Interviewer: The target is a bacterial protein of the DUF2853 family, and the site is a patch of helices and loops on its surface. The binder is an antibody Fv, numbered sequentially along each chain.

Target: MSKFDEKLATYEAALKKIDSKADMDLLRKVTKGLGPSIYNNDSNKVACSQKSEMERLVKNFCVKKLGVDQAAGEKAAAEVCAQYTERSKHRPVFYYLVVKNLGKESVYA

Starting design: VH: QITLKESGPTLVKPTQTLTLTCTFSGFSLDSIFEAVSWIRQPPGKALEWLASIFGLDNKNYNPSLKSRLTVTKDTSKNQVVLTMTNMDPVDTATYYCAREYDSRLDYWGQGTLVTVSS VL: DIQMTQSPSSLSTSVGDRVTITCRASQDVRYLLAWYQQKPGKAPKLLIYSATSLQSGVASRFSGSGSGTDFTFTISSLQPEDVATYFCQQSFVDPLTFGQGTKLEIK

Folding the sequences together gives this model.
């Protein structure tokens, strides 16, 4: 099993606990889009309580990649933080939930 | 002027349910970066985190105590309520509420000593 | 759970001395570590957050360093009012966990 497949399996298991009907094909695409950052224990996590991390996520992912305005990105990130309650969150799972919240699946088509 | 104050009973019998209220002022519990957290300290021992409740009503509980804990908030009254069931003498401690902001506990209440004995 | 181990458990030193306290996490907590001061009968007071950042209103003689699993708290020149118990706390994963403390006294 590749290192990618091992990470993806971890993320699939975590996402299934949150959304039993999750789109695992979309999760795979989101995970692949994050590239080698998934192999670093610092960069593969999201901490909702860290203001600077959330600000960068909104700017660099929601606004820049998903094409929403800052207010929409902030709202989506906050709602996903309420939905995904562990303090240390897997970044690919968090990003997947943001994509679903904003209805931006087409970015990964 | 951020302040927090714990209120509730100081003596509880074994098996009873403890209910503590944290009344706070100087901030609103309305963002994902702010929480009210409950922490206890048994006499002469380390602090133990119990629960946190955030502005969007997301909650985190200490896994070892989760079956006994409920945390709720009333934002119109600036209050957070902790309920802990099936109290035991080992739960004797000073109970604090604190503001958690940007992953730090920056303001604390004075604490309230809760004694559990028959 | 992440265990936070402080060293030493107690320390007695003189006014003006440099004080160093260490905290080791059983797992990587990134930079999500805070230091608190607690005086008898009082609530803890936050001194350092995010491993190295000084909380507003805290004297500049207090500092923190480290990341990952090994962290250090320093008082550059001990003052009489610094007699207290000091402890670290990680906020990376639940449960939030605290060190058992270092009791600091003056000779």
């Amino acid at each position: 099993m590749s290192k990618f497949d091992e990470k993806l399996a971890t993320y699939e298991a975590a996402l299934k606990k949150i959304d039993s009907k999750a789109d695992m094909d979309l999760l795979r695409k989101v995970t692949k889009g994050l590239g080698p950052s998934i192999y670093n224990n610092d960069s593969n996590k999201v901490a909702c309580s860290q203001k600077s991390e959330m600000e960068r996520l909104v700017k660099n992912f929601c606004v820049k990649k998903l094409g929403v305005d800052q207010a929409a990105g902030e709202k989506a990130a906050a709602e996903v933080c309420a939905q995904y309650t562990e303090r240390s969150k897997h970044r690919p799972v968090f990003y997947y939930l943001v994509v679903k919240n904003l209805g931006k699946e087409s970015v990964y088509a | 002027q951020i302040t927090l104050k714990e209120s509730g009973p100081t003596l509880v019998k074994p098996t009873q349910t403890l209910t503590l209220t944290c009344t706070f002022s100087g901030f609103s519990l309305d963002s994902i970066f702010e929480a009210v957290s409950w922490i206890r300290q048994p006499p002469g021992k380390a602090l133990e985190w119990l629960a946190s409740i955030f502005g969007l009503d997301n909650k985190n509980y200490n896994p070892s105590l989760k079956s006994r804990l409920t945390v709720t908030k009333d934002t119109s009254k600036n209050q957070v309520v902790l309920t802990m069931t099936n109290m035991d003498p080992v739960d004797t401690a000073t109970y604090y509420c604190a503001r958690e902001y940007d992953s730090r506990l920056d303001y604390w209440g004075q604490g309230t000593l809760v004694t559990v004995s028959s | 759970d992440i265990q936070m181990t402080q060293s030493p458990s107690s320390l007695s030193t003189s006014v003006g001395d440099r004080v160093t306290i260490t905290c080791r996490a059983s797992q990587d907590v990134r930079y999500l570590l805070a230091w608190y001061q607690q005086k008898p009968g009082k609530a803890p007071k936050l001194l350092i957050y995010s491993a190295t950042s000084l909380q507003s209103g805290v004297a500049s003689r207090f500092s923190g360093s480290g990341s990952g699993t090994d962290f250090t708290f320093t008082i550059s020149s001990l003052q009489p009012e610094d007699v207290a118990t000091y402890f670290c706390q990680q906020s990376f994963v639940d449960p939030l966990t605290f060190g058992q403390g270092t009791k600091l006294e003056i000779k």

How should we read the comparisons?

Designer: The structures and outcomes are all computed rather than measured, so any statement about binding is a prediction from a modelled interface. Each step is compared with the current lead, the best design so far. Binder residues are marked VH or VL.

Interviewer: What happens with VL Asp94→Leu, in CDR-L3?

Designer: It is expected to hurt badly. The aspartate lies against target Arg87 and forms a salt bridge with it, whereas the leucine variant cannot be placed reliably on the target. Leucine is similar in size but uncharged, so the lost charge pairing is the likely cause.

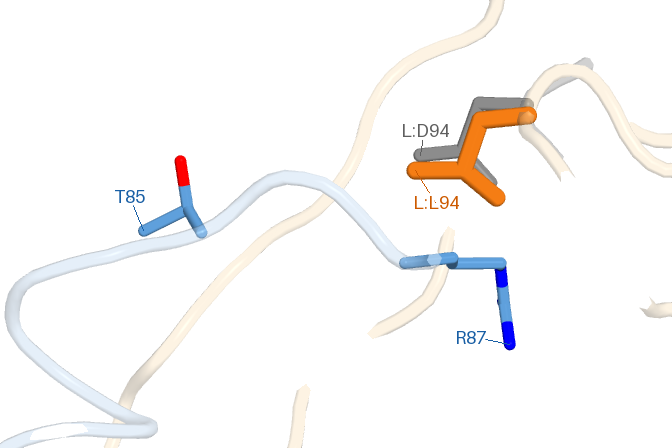
VL Asp94→Leu, laid onto the earlier design's pose, with the old side chain gray, the new one orange and target Thr85 and Arg87 blue. Here and below, any dashes link polar atoms that lie close in one sampled model; some don't hold up in repeat predictions, and the text doesn't count them.

Interviewer: And VH Phe54→Trp, in CDR-H2?

Designer: This mutation is expected to help, and the variant becomes the current lead. Phenylalanine only grazes target Arg87, while tryptophan rests against target Ser49. The larger ring system probably reaches surface that the smaller one cannot cover.

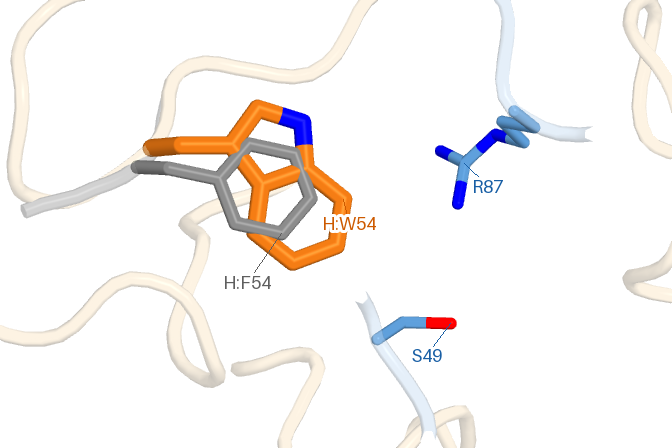
VH Phe54→Trp with target Ser49 and Arg87.

Interviewer: What about VL Leu32→Ile, in CDR-L1?

Designer: It is expected to make little difference, so leucine stays. Either isomer sits against target Gln50, although neighbouring VL Tyr31 loses its contact with that residue in the variant. The position seems to tolerate this small change in branching.

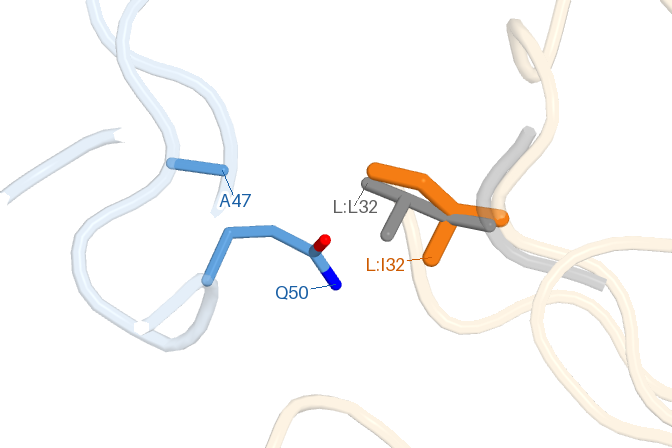
VL Leu32→Ile with target Ala47 and Gln50.

Interviewer: How does VH Asn60→Phe, in CDR-H2, fare?

Designer: That is expected to hurt. Asparagine hydrogen-bonds to the backbone of target Thr85. Phenylalanine touches the same residue but has no polar group to make that bond. A new hydrogen bond from VH Asn58 to the backbone of target Cys81 apparently does not compensate.

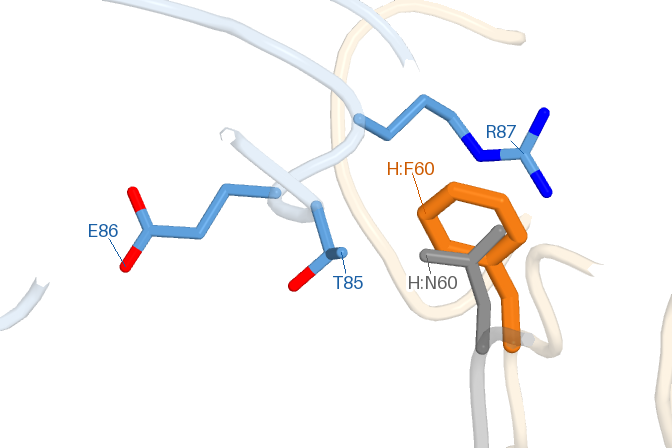
VH Asn60→Phe with target Thr85, Glu86 and Arg87.

Interviewer: What does VL Leu96→Trp do in CDR-L3?

Designer: It is expected to hurt a great deal. Leucine nestles against target Arg87, and with tryptophan no dependable arrangement of the complex emerges. The indole may be too bulky for the space beside the arginine, though there is no trustworthy structure to confirm it.

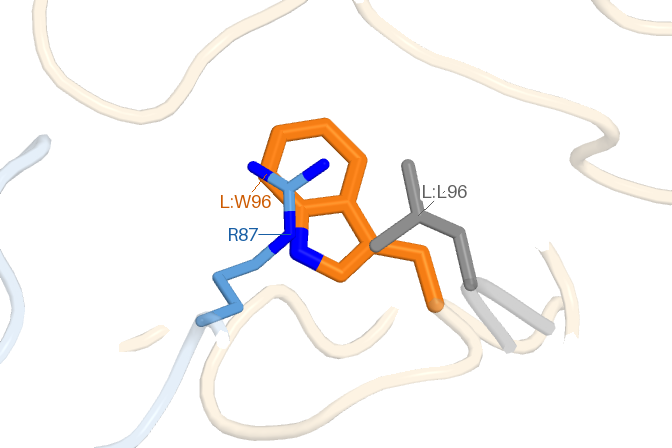
VL Leu96→Trp with target Arg87.

Interviewer: Back in CDR-H2, what about VH Asn60→Met?

Designer: Methionine is expected to hurt as well. It lies along target Thr85, Glu86 and Arg87 but gives up the backbone hydrogen bond. VH Trp54 also shifts from target Ser49 to Arg87, and VL Tyr31 loses its contacts with target Gln50 and Glu53. Together with the phenylalanine result, this suggests that nonpolar contact is a poor substitute for the asparagine's bond.

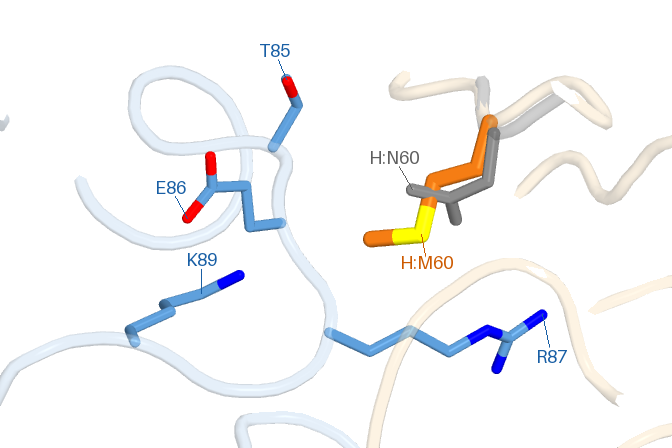
VH Asn60→Met with target Thr85, Glu86, Arg87 and Lys89.

Interviewer: And VH Glu100→Ser, in CDR-H3?

Designer: This step is expected to hurt severely. Glutamate forms a salt bridge with target Arg87, and with the short, neutral serine the binding geometry becomes uncertain. As at VL Asp94, the inference is that this arginine needs a negative partner within reach.

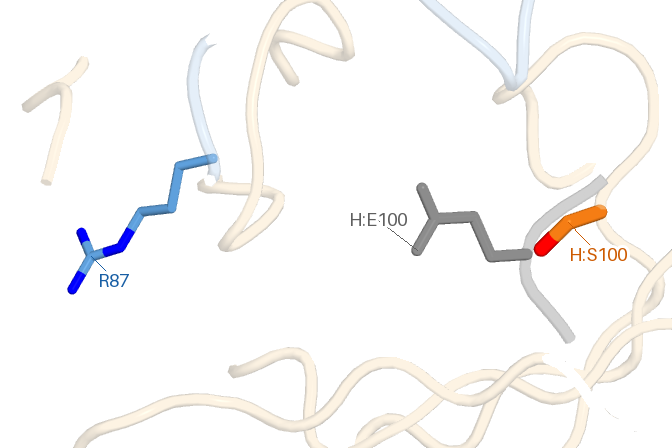
VH Glu100→Ser with target Arg87.

Interviewer: What comes of VL Tyr31→Asn, in CDR-L1?

Designer: It is expected to help, and it joins VH Trp54 in the current lead. Tyrosine leans on target Gln50 and hydrogen-bonds to target Glu53. Asparagine instead hydrogen-bonds to Gln50, while VH Ser103 loses its own bond to that residue. A compact amide may suit the glutamine better, but the contacts alone do not clearly explain the gain.

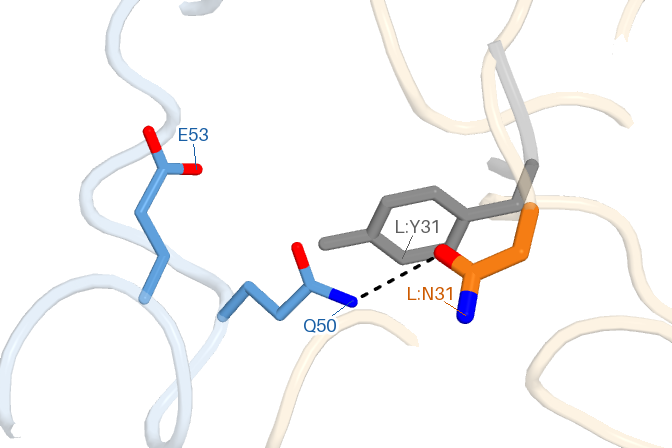
VL Tyr31→Asn with target Gln50 and Glu53.

Interviewer: How about VL Phe92→Gln, in CDR-L3?

Designer: Glutamine there is expected to hurt. The phenyl ring lies against target Lys45 and Ser88, whereas glutamine only skims those residues and Arg87. Elsewhere, VH Asp102 loses its packing against target Lys51, and VH Ser103 loses hydrogen bonds to the backbone of target Ser49. The ring's broad face may help seat the whole interface.

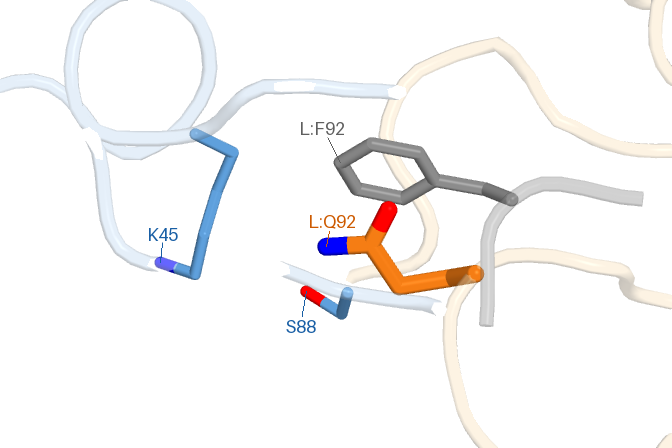
VL Phe92→Gln with target Lys45 and Ser88.

Interviewer: What is the outcome of VH Trp54→Leu, in CDR-H2?

Designer: It is expected to hurt greatly, so tryptophan stays. The lead has the indole against target Ser49, while the leucine variant has no reliable placement. With tryptophan ahead of phenylalanine and leucine faring so poorly, the position appears to favor a large aromatic surface.

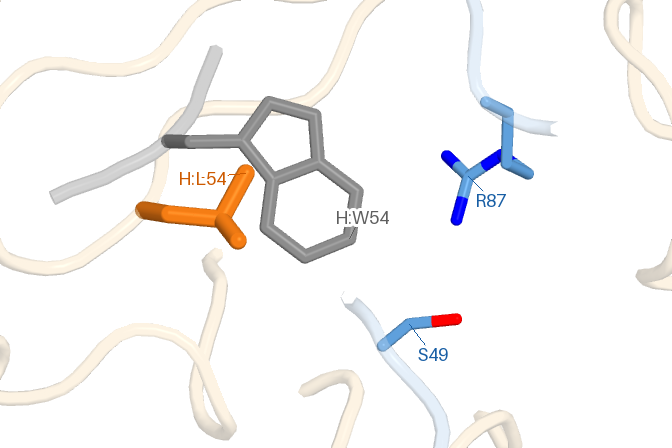
VH Trp54→Leu with target Ser49 and Arg87.

Interviewer: And VL Leu96→Phe, in CDR-L3?

Designer: That is expected to hurt badly. Phenylalanine still contacts target Arg87, and VL Arg30 gains hydrogen bonds to the backbone of target Asp42 and Lys45. However, VL Asn31 loses its bond to target Gln50, and VH Asp102 its packing against target Lys51. These shifts do not fully explain so large a drop, but both aromatic replacements point to a space better shaped for leucine.

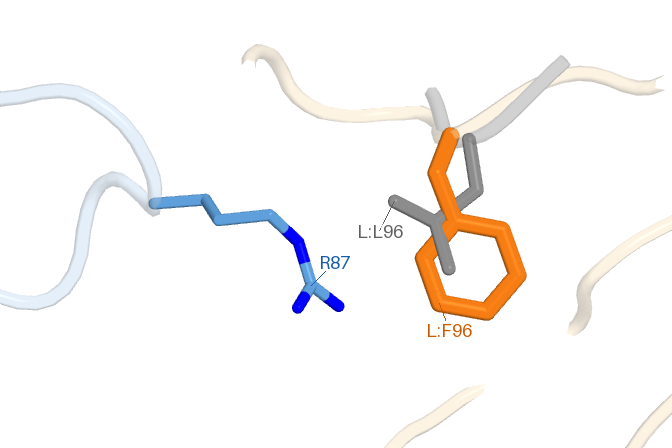
VL Leu96→Phe with target Arg87.

Interviewer: What happens with VH Phe33→Asp, in CDR-H1?

Designer: The mutation is expected to hurt. Phenylalanine spans target Ser49, Gln50, Lys51 and Met54. Aspartate keeps only Lys51, though it adds a salt bridge there. VH Ile32 gains contact with target Cys81 and Ala82, and VH Tyr101 with Lys51, but VH Trp54 comes away from Ser49. Broad coverage seems to be worth more here than a new charge pair.

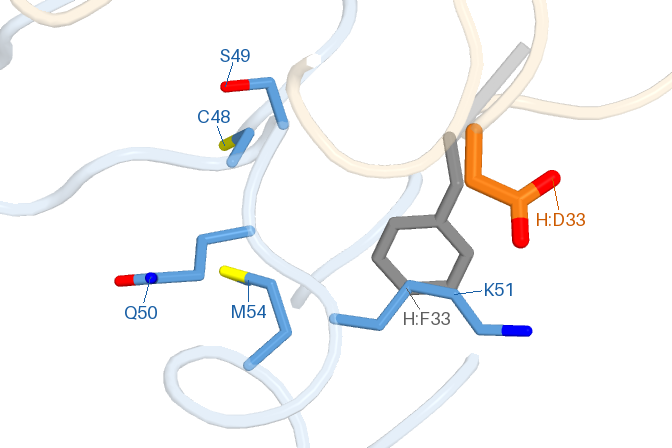
VH Phe33→Asp with target Cys48, Ser49, Gln50, Lys51 and Met54.

Interviewer: What about VL Val93→Tyr, in CDR-L3?

Designer: Tyrosine is expected to help, and it is carried into the current lead. Like valine, it touches target Ser88, so the visible differences lie nearby. VL Arg30 gains hydrogen bonds to the backbone of target Asp42 and Lys45, and VL Phe92 reaches target Ala47. The benefit may be indirect, with the larger side chain settling the VL loops against the target.

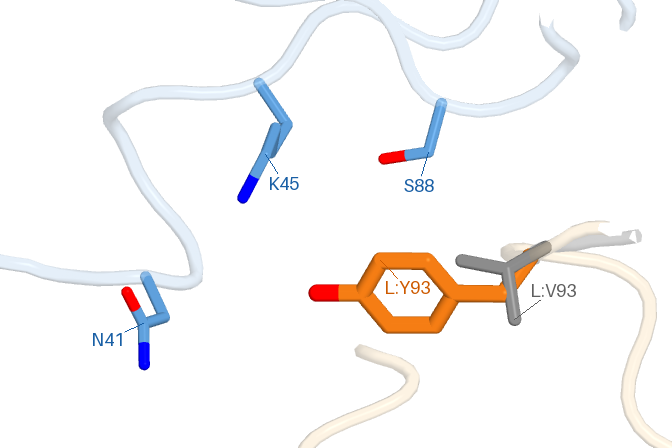
VL Val93→Tyr with target Asn41, Lys45 and Ser88.

Interviewer: How does VL Arg30→Lys, in CDR-L1, compare?

Designer: It is expected to hurt severely. Although close to the positive target Arg91, the arginine forms salt bridges with target Asp42 and Glu53 and hydrogen-bonds to the backbone of Asp42 and Lys45. Lysine keeps only packing and a backbone bond at Asp42, and VL Asp94 loses its bond to the backbone of target Arg87. Since the charge is unchanged, what probably matters is the reach of the guanidinium group and its ability to bond in several directions.

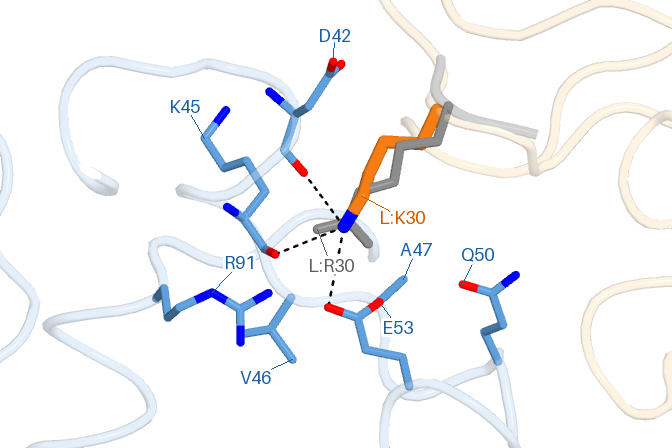
VL Arg30→Lys with target residues including Asp42, Lys45, Glu53 and Arg91.

Interviewer: And VH Ser52→Ile, in CDR-H2?

Designer: This one is expected to hurt. Serine hydrogen-bonds to target Arg87, which isoleucine merely brushes. VH Phe33 also loses contact with target Ser49, and VL Asn31 its bond to target Gln50. A small hydroxyl group likely suits the arginine's surroundings better than a branched hydrocarbon.

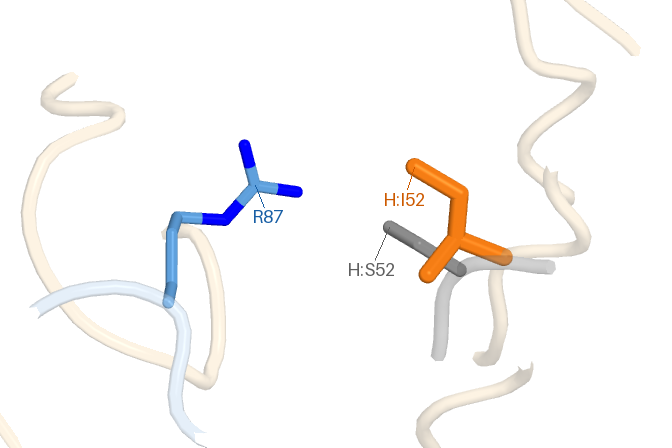
VH Ser52→Ile with target Arg87.

Interviewer: What does VH Asp102→Met do in CDR-H3?

Designer: It is expected to hurt. Methionine stays against target Lys51 but lacks the aspartate's hydrogen bond to its backbone. VH Tyr101 loses its bond to Lys51, VH Phe33 loses contact with target Gln50, and VH Ser103 trades a bond to the backbone of target Ser49 for one to Gln50. The aspartate may hold CDR-H3 in register along this stretch.

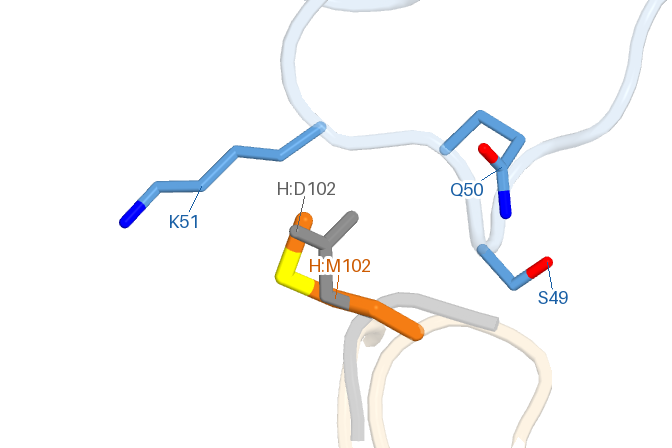
VH Asp102→Met with target Ser49, Gln50 and Lys51.

Interviewer: Which design comes out best overall?

Designer: The one combining VH Phe54→Trp, VL Tyr31→Asn and VL Val93→Tyr. It is predicted to bind far better than the starting design, and its interface is modelled with confidence.

Final design: VH: QITLKESGPTLVKPTQTLTLTCTFSGFSLDSIFEAVSWIRQPPGKALEWLASIWGLDNKNYNPSLKSRLTVTKDTSKNQVVLTMTNMDPVDTATYYCAREYDSRLDYWGQGTLVTVSS VL: DIQMTQSPSSLSTSVGDRVTITCRASQDVRNLLAWYQQKPGKAPKLLIYSATSLQSGVASRFSGSGSGTDFTFTISSLQPEDVATYFCQQSFYDPLTFGQGTKLEIK

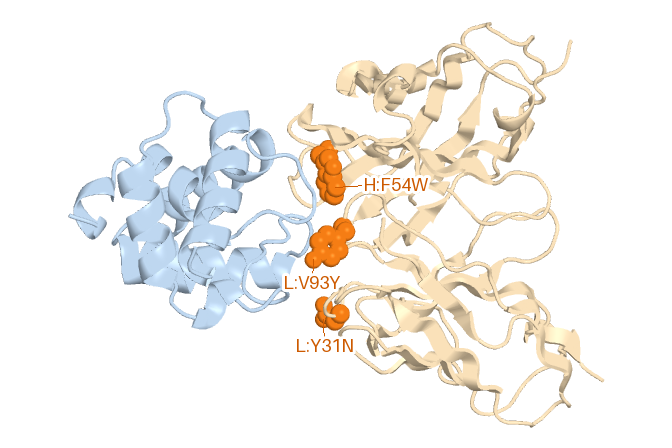
The whole final complex, with the target pale blue, the binder pale orange and the side chains that differ from the start as orange spheres.

Interviewer: So what does this target want from a binder?

Designer: Around target Arg87, the predictions favor acidic side chains at VL 94 and VH 100, a small hydrogen-bonding serine at VH 52, and leucine at VL 96. Along target Ser49 to Met54, they favor aromatic coverage from VH Phe33 and Trp54, with VL Asn31 bonding to Gln50 and either leucine or isoleucine at VL 32. Target Asp42 and Glu53 are best met by arginine at VL 30, and target Ser88 by aromatic rings at VL 92 and 93. VH Asn60 and Asp102 supply polar groups for the target's backbone.

The predictions argue against removing the acidic partners of target Arg87, putting a ring at VL 96, giving up the rings at VH 33, VH 54 or VL 92, trading hydrogen bonds for nonpolar contact, and treating lysine as equivalent to arginine at VL 30.